This page follows a 63-residue minibinder against a YecA family protein from Alkalimarinus; the target chain used here may be one domain of the full protein.

Target sequence: MSESLLSSVSEHDIDTLEDILFEDEFAEDALDFFGVHGLVCACVVGPVDISDREITDAVFNSHTEISPAKIAEANTIITKLRNSISAELSAGRTLELPIYDAEEEYYEEALTNWCAGFVEGFLDHEDKWFSRSHELVAELLLPIMSLSQLFNDEDFSEINNNEKIMEQFQEQLPELMTDLFLFFHSDKK

Starting binder sequence: MRRPLTEEERREADDFLERHRVDDEGLKRFVFEAVRSGELGNRWVRRLVQAFAFRERYREYFR

This is the structural model for those sequences.
Amino acid sequence: MSESLLSSVSEHDIDTLEDILFEDEFAEDALDFFGVHGLVCACVVGPVDISDREITDAVFNSHTEISPAKIAEANTIITKLRNSISAELSAGRTLELPIYDAEEEYYEEALTNWCAGFVEGFLDHEDKWFSRSHELVAELLLPIMSLSQLFNDEDFSEINNNEKIMEQFQEQLPELMTDLFLFFHSDKK
Amino acid sequence: MRRPLTEEERREADDFLERHRVDDEGLKRFVFEAVRSGELGNRWVRRLVQAFAFRERYREYFR
């Protein structure tokens, strides 16, 4: 049994992380676990060489008022999550997304939050994400952008009102993670 | 009607506009107002501004 499998994120880890995320003064703009998972996925599949601490800072919206002990605890959990996602994608396995385990009444919120977290991951680093092939990257990101509800211009409104297309987009998410990972990381071996 | 931004508020707005390459004048006004009201620190306010600015730069690739 590999050490990477032993570092998998537990339910206790998720509860701990959300307790820190939703402290009173930060709750207004906090990511939930779905949003954190989406953001960390973007950090793993994308072209940016980003540290565990930088990911943690992004998760907490760079709030400087959070105690160092809590940030360190969150960083440990986020690092476990990153390592788990990276191990699955590197092994060529289809990534299991927590959205599909959400209860029916929370599924749409989980999906939206996951996608919004992912979008945040590339918006802060757009030059690197689009440095090689604007057209292909845009094609792969379109379903995630549409599902995130962060893009509300006329073109996206037309897409978002088509239930069949939106259903297809959400079903594509695991494959998109694989496709993005291979696109950005296949040349680096 | 609108009070002038403080030096600190202006610096915050200018840094945000430069970092995220906000060129649209309406969006710039929105950022100034968000700073004035203390809302630019909110993640979702920032992400909507960033998404709009990003969409304007890459519109032709997302038909």
């Amino acid at each position: 049994m590999s050490e990477s499998l032993l570092s998998s994120v537990s339910e206790h880890d998720i509860d701990t992380l959300e307790d820190i995320l939703f402290e009173d003064e930060f709750a207004e703009d906090a990511l939930d676990f779905f949003g954190v998972h989406g953001l960390v996925c973007a950090c793993v599949v994308g072209p940016v060489d980003i540290s565990d601490r930088e990911i943690t800072d992004a998760v907490f919206n760079s709030h400087t008022e959070i105690s160092p002990a809590k940030i360190a605890e969150a960083n440990t959990i986020i690092t476990k999550l990153r390592n788990s996602i990276s191990a699955e994608l590197s092994a060529g396995r289809t990534l299991e997304l927590p959205i599909y385990d959400a209860e029916e009444e929370y599924y749409e919120e989980a999906l939206t939050n996951w996608c919004a977290g992912f979008v945040e991951g590339f918006l802060d680093h757009e030059d690197k994400w689009f440095s090689r092939s604007h057209e292909l990257v845009a094609e792969l990101l379109l379903p995630i952008m549409s599902l995130s509800q962060l893009f509300n211009d006329e073109d996206f409104s037309e897409i978002n009102n088509n239930e069949k297309i939106m259903e297809q987009f959400q079903e594509q998410l695991p494959e998109l993670m694989t496709d993005l990972f291979l696109f950005f990381h296949s040349d680096k071996k | 009607m609108r009070r002038p931004l403080t030096e600190e508020e202006r610096r915050e707005a200018d840094d945000f506009l430069e970092r995220h390459r906000v060129d649209d004048e309406g969006l710039k006004r929105f950022v100034f107002e968000a700073v004035r009201s203390g809302e630019l620190g909110n993640r979702w306010v920032r992400r909507l501004v960033q998404a709009f600015a990003f969409r304007e730069r890459y519109r032709e690739y997302f038909r």

The structures and outcomes here are all computed, not measured. Each verdict on binding comes from how a structure prediction model rates the modelled interface of that variant, so whether any of these designs really binds is unknown.

In the starting model, the binder lays its third helix across a mostly helical face of the target. One end of that helix sits near target residues Asp29, Leu31 and Asn61, where the binder's Arg43 and Trp44 make contact. Arg43 and Arg47 also form salt bridges with the target's Glu120. In the middle, the binder's Leu48 and Ala51 rest on Leu150, and Ala51 also touches Phe151. Phe54 reaches a greasy patch that includes the target's Phe122, Leu123, Phe130 and Met145. Towards the far end, the binder's Tyr58, Tyr61 and Phe62 cover target residues around Phe130, His134 and Ala138. Acidic target residues surround these contacts: Asp124, Glu126 and Asp127 on one side, Asp153 and Asp155 on another. Several binder arginines pair with them. Each step below makes one substitution in the incumbent, meaning the best design so far.

The first step is R47W, on the binder's third helix. For the binder carrying it, the predicted association with the target is on par with the incumbent, which stays in place. Arg47 starts with salt bridges to the target's Glu120 and Asp124. Trp47 gives up that charge pairing but keeps a hydrogen bond to Glu120 and spreads over Leu31, Ala116 and Leu150. The new nonpolar contact probably offsets the lost charge.

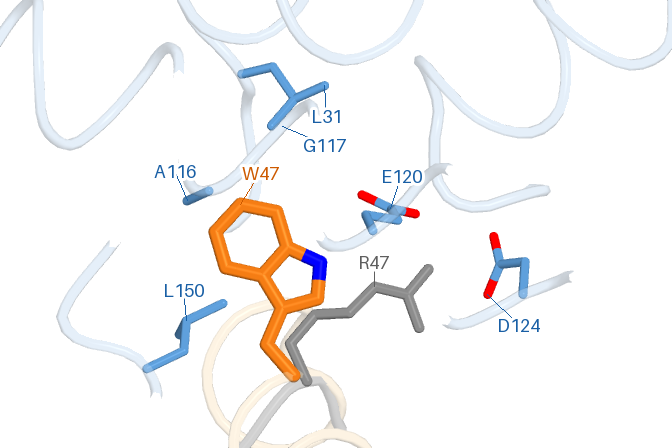
R47W, with the old side chain in gray, the new one in orange and target residues including Leu31, Ala116, Glu120 and Leu150 in blue. Dashes in these pictures mark polar contacts in a single prediction; the discussion ignores those that don't recur across predictions.

Looked at Y58L today, further along the same helix. Predicted call: enhances binding, so Leu58 is carried forward in the new incumbent. Tyr58 packs against the target's Phe130 and His134, whereas Leu58 settles on Met145 and Phe156. A compact, nonpolar side chain plausibly suits those two neighbors. Other contacts shift as well: Tyr61 gains a hydrogen bond to Glu126, while Arg55 loses its salt bridge with Asp155. The gain may not belong to residue 58's own contacts alone.

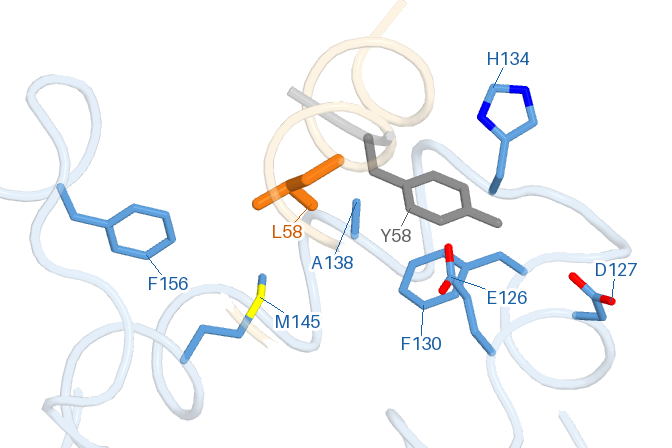
Y58L, shown with target residues including Phe130, His134, Met145 and Phe156.

Record for R47Y, made in the Leu58 design. Predicted outcome: no change in affinity, and the incumbent stands. Arg47 now packs on the target's Ala116 and Glu120 and holds a salt bridge with Glu120. Tyr47 keeps both packing contacts, replaces the salt bridge with a hydrogen bond to Glu120, and adds Leu150. As with tryptophan here, aromatic contact seems to make up for the missing positive charge.

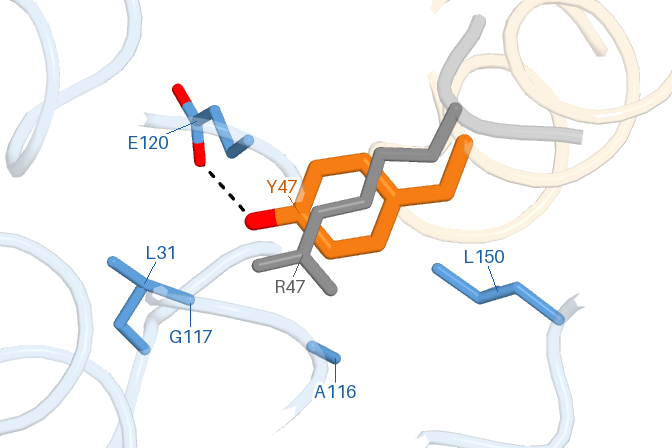
R47Y, shown with target residues including Ala116, Glu120 and Leu150.

The next substitution is E60M, on the third helix. In terms of binding the target, it presumably leaves the binder on par with the incumbent, which is kept. Glu60 has only a marginal contact with the target's His134, and Met60 has much the same. Trading a charged side chain for a nonpolar one probably matters little where the target is hardly touched.

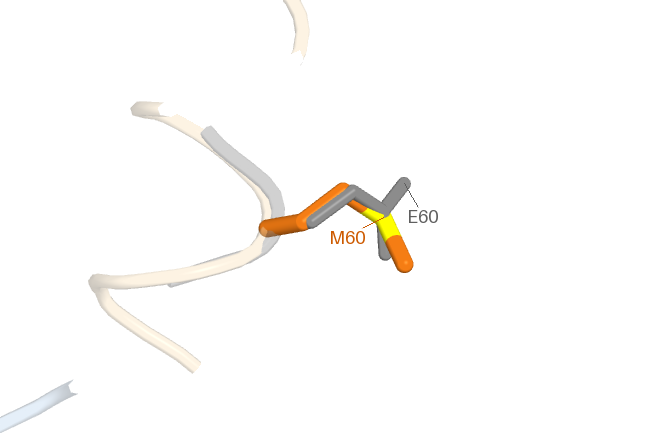
E60M, with no target residue close enough to be drawn.

R63K changes the binder's last residue, in the loop after the helix. For the binder carrying it, the modelled association is on par with the incumbent, which remains. Arg63 only grazes the target's His134 and Glu135, and Lys63 only grazes Glu135. The positive charge is conserved and the contact is slight either way, which likely explains the flat result.

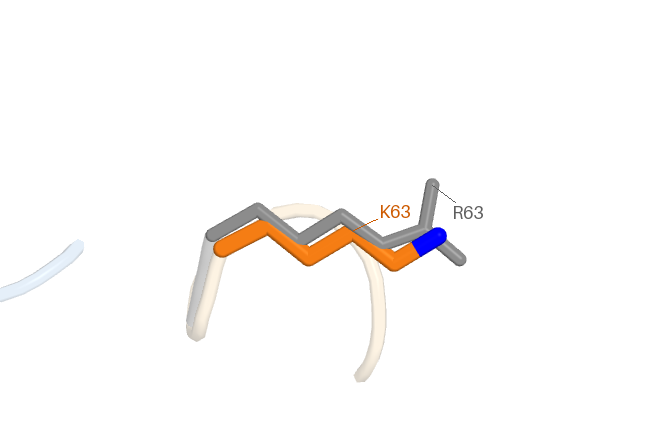
R63K at the end of the binder, with no target residue close enough to be drawn.

Looked at R57L today, on the helix next to residue 58. Predicted call: reduces binding; the incumbent keeps Arg57. That arginine packs on the target's Glu126 and forms a salt bridge with it. Leu57 has almost no contact there, and Tyr61 also stops packing on Glu126, while the binder's Arg21 loses its salt bridge with Asp127. A nonpolar side chain cannot answer an acidic residue's charge, which is the likely reason for the loss.

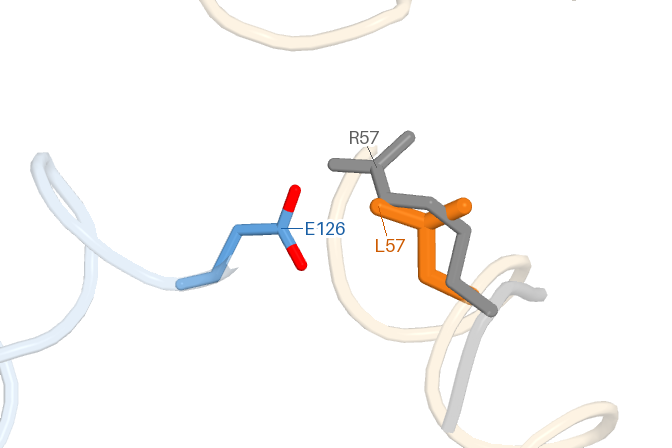
R57L, shown with the target's Glu126.

Record for W44A, near the start of the third helix. Predicted outcome: no change in affinity, so Trp44 stays with the incumbent. Trp44 packs on the target's Asp29 and Leu31 and hydrogen-bonds to the backbone of Glu28. Ala44 holds no steady contact with the target, though Arg47 picks up packing on Leu150. The contacts alone don't show why losing such a large side chain costs so little; perhaps the tryptophan adds little in this pose.

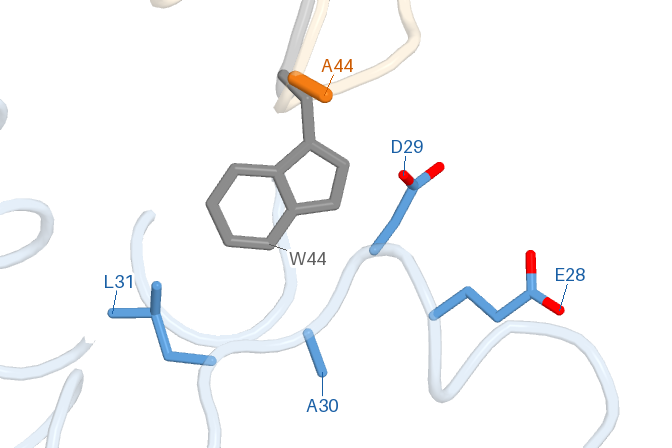
W44A, shown with the target's Glu28, Asp29, Ala30 and Leu31.

Next comes Y61F, near the end of the helix. In terms of binding the target, it presumably makes the binder inferior to the incumbent, which is retained. Tyr61 hydrogen-bonds to the target's Glu126, packs on Glu126, Phe130 and His134, and shares a backbone-to-backbone hydrogen bond with Glu135. Phe61 keeps the His134 contact and adds Ala138, but loses the rest. Phenylalanine is tyrosine without the hydroxyl, so the missing polar contact with Glu126 is a reasonable suspect.

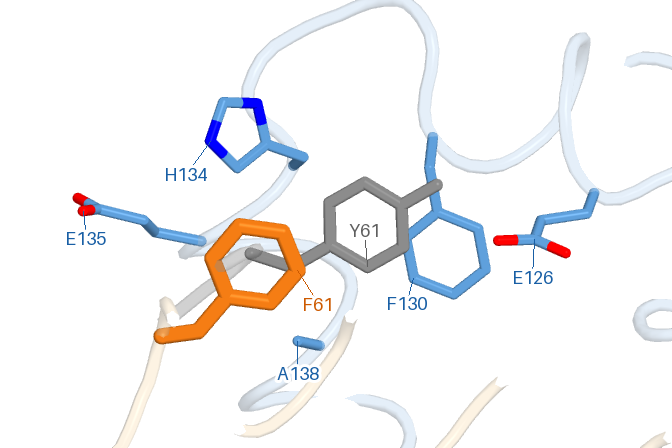
Y61F, shown with target residues including Glu126, Phe130, His134 and Ala138.

A51Y puts a large side chain in the middle of the third helix. For the binder carrying it, the predicted association is disfavored relative to the incumbent, which keeps Ala51. The small alanine packs on the target's Leu150 and Phe151. Tyr51 retains both contacts and even gains a hydrogen bond to Asp153. Elsewhere, though, Arg21 loses its salt bridge with Asp127, and Arg55 stops packing on Asp153. The added bulk may disturb the surrounding fit by more than the new bond returns.

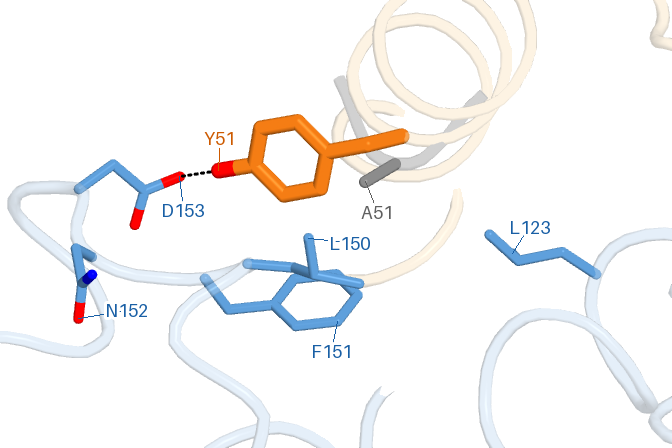
A51Y, shown with target residues including Leu150, Phe151 and Asp153.

Looked at Y61V today. Predicted call: reduces binding, and Tyr61 remains in the incumbent. Val61 touches the target's His134, Glu135 and Ala138, but it lacks the hydrogen bond to Glu126 and the packing on Phe130. Arg57 also loses its packing on Glu126, and Leu58 its packing on Phe156. A small nonpolar side chain likely cannot replace both the reach and the polar contact of tyrosine.

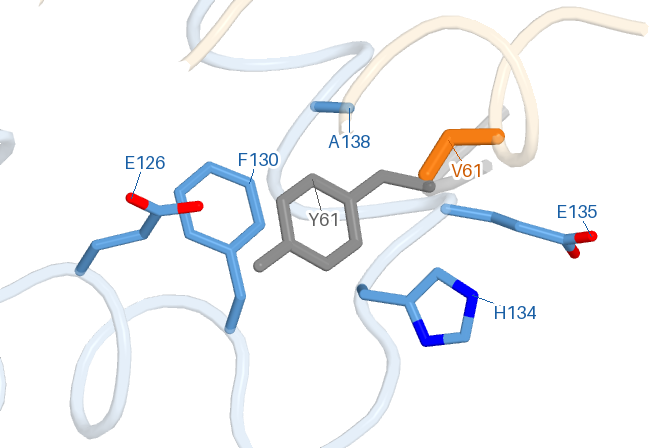
Y61V, shown with target residues including Glu126, Phe130, His134 and Ala138.

Record for R57Q. Predicted outcome: a large loss of affinity, leaving Arg57 in the incumbent. Gln57 has no steady contact with the target, so both the packing and the salt bridge to Glu126 are gone. Tyr61 loses its own hydrogen bond and packing on Glu126 too. Glutamine is polar but uncharged, and the result fits the idea that positive charge matters at this position.

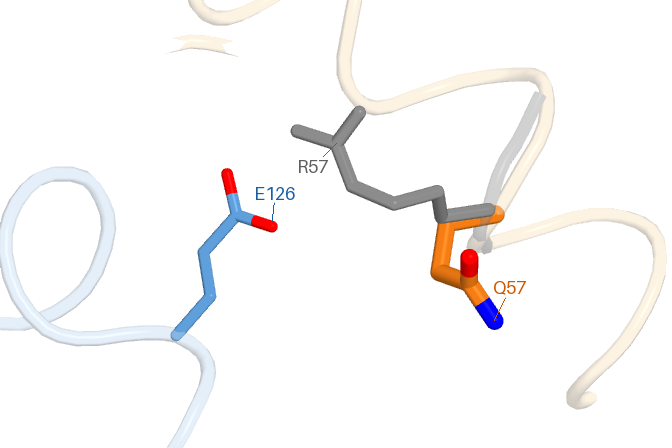
R57Q, shown with the target's Glu126.

Y61H keeps a ring at residue 61 but changes its size and polarity. In terms of binding the target, it presumably makes the binder inferior to the incumbent, which is unchanged. His61 packs on the target's His134 alone, losing the Glu126 hydrogen bond and the Phe130 contact. Phe62 gains packing on Glu135, while Ala51, Arg57 and Leu58 each lose a packing contact. Having some polarity is evidently not enough in this model; the smaller ring probably fails to cover the same surface.

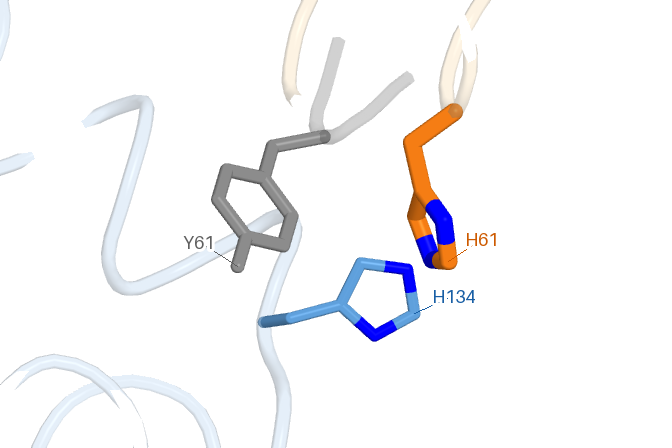
Y61H, with the old binder laid onto the new pose and the target's His134 drawn.

Y61L tries a branched nonpolar side chain at the same place. For the binder carrying it, the modelled association is disfavored relative to the incumbent, so Tyr61 is kept. Leu61 packs on the target's His134 but makes none of tyrosine's contacts with Glu126, Phe130 or Glu135. Phe62 also loses its packing on Glu139. Leucine has no polar group to offer Glu126, which probably contributes to the drop.

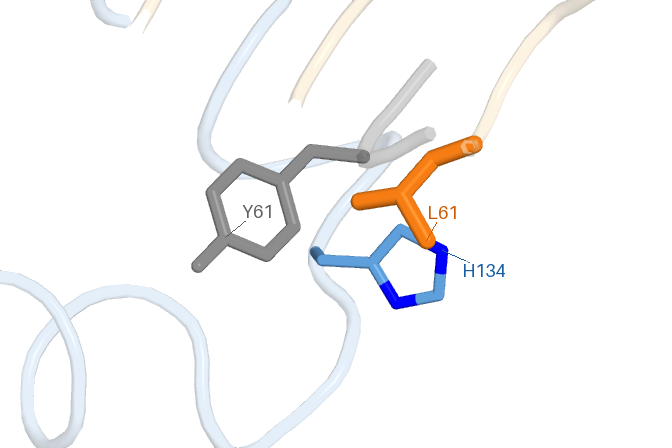
Y61L, with the old binder laid onto the new pose and the target's His134 drawn.

Looked at Q50R today, on the target-facing side of the third helix. Predicted call: enhances binding; Arg50 joins Leu58 in the new incumbent. Gln50 makes a hydrogen bond to the target's Asp124, while Arg50 forms a salt bridge with it and packs on Leu123. Opposite charges offer a likely reason for the gain. The neighborhood also rearranges: Trp44 and Arg47 now pack on Leu150, and Arg55 regains its salt bridge with Asp155, while Gly41 loses a backbone hydrogen bond to Asn61.

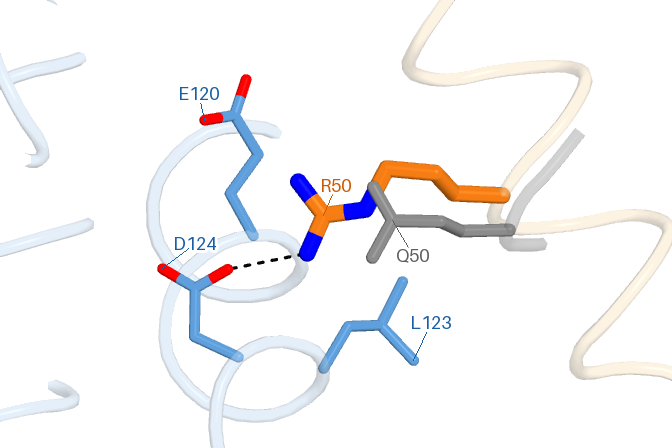
Q50R, shown with the target's Glu120, Leu123 and Asp124.

Record for R50F, made in the design that now carries Arg50. Predicted outcome: a large loss of affinity, so Arg50 stays. Phe50 still packs on the target's Leu123 but has no salt bridge with Asp124. Gly41 recovers its backbone hydrogen bond to Asn61, yet Trp44 and Leu48 both lose packing on Leu150. Removing a positive charge beside an acidic residue is the likeliest part of the explanation.

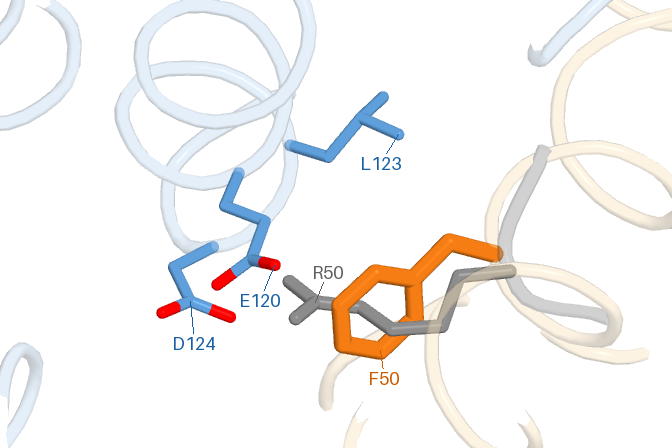
R50F, shown with the target's Glu120, Leu123 and Asp124.

F62Y adds a hydroxyl near the end of the helix. In terms of binding the target, it presumably leaves the binder on par with the incumbent, which keeps Phe62. Phe62 packs on the target's Ala138 and Glu139. Tyr62 still packs on Ala138 and hydrogen-bonds to that residue's backbone, but gives up Glu139. The polar gain and the lost packing may roughly cancel.

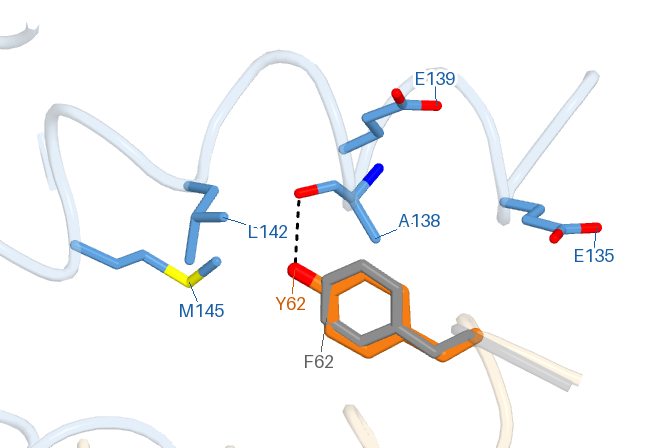
F62Y, shown with target residues including Glu135, Ala138 and Glu139.

F54K places a charged side chain in the greasy middle of the interface. For the binder carrying it, the predicted association is strongly disfavored relative to the incumbent, which keeps Phe54. That phenylalanine packs on the target's Phe122, Leu123, Glu126, Phe130 and Phe151. The model gives no reliable placement for the Lys54 variant, so its contacts can't be read. A charged side chain is probably a poor match for so many nonpolar neighbors.

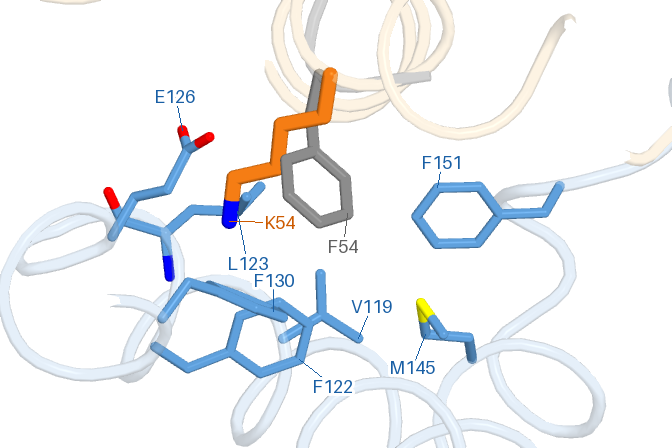
F54K, with the variant laid onto the earlier design's pose and target residues including Phe122, Leu123, Phe130 and Phe151 drawn.

The best design overall is the starting binder with Y58L and Q50R, and it is predicted to bind far better than the start.

Final binder sequence: MRRPLTEEERREADDFLERHRVDDEGLKRFVFEAVRSGELGNRWVRRLVRAFAFRERLREYFR

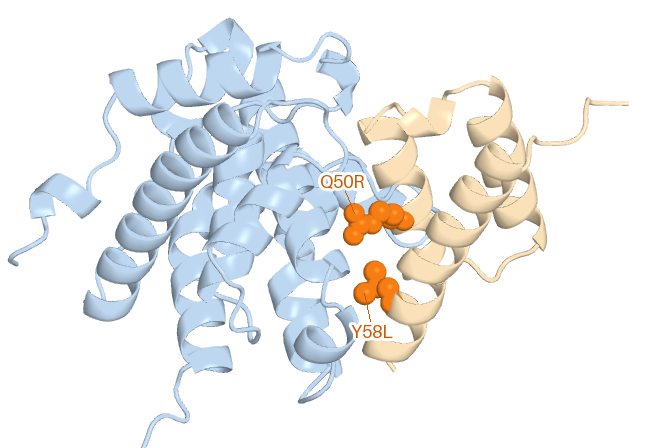
The whole final complex, with the target in pale blue, the binder in pale orange and the side chains that differ from the start as orange spheres.

Taken together, the predictions favor a binder helix that sets a nonpolar core among positive charges. At the core, residue 54 wants a large aromatic such as phenylalanine, set against the target's Phe122, Leu123, Phe130 and Phe151; lysine is strongly disfavored. Leucine is preferred over tyrosine at residue 58, beside Met145 and Phe156. Residue 51 is better small, since tyrosine there is predicted to weaken binding despite an extra hydrogen bond.

Around that core, the target's acidic residues call for arginine. Arg50 facing Asp124 beats both glutamine and phenylalanine, and Arg57 facing Glu126 beats leucine and glutamine. Tyr61 combines an aromatic ring with a polar contact to Glu126, and phenylalanine, valine, histidine and leucine all fall short of it.

Other positions are more forgiving. Residue 47 accepts arginine, tryptophan or tyrosine, and residue 62 accepts phenylalanine or tyrosine. Residues 60 and 63 hardly meet the target, so changes there promise little. Trp44 looked dispensable before Arg50 arrived, but it packs differently in the final model and was not tested again. Arg43, Arg55 and Arg59 also pair with acidic target residues in the final model, though no substitution probes them. The main things to avoid are losing positive charge opposite Asp124 or Glu126, putting charge into the greasy center, and adding bulk at residue 51.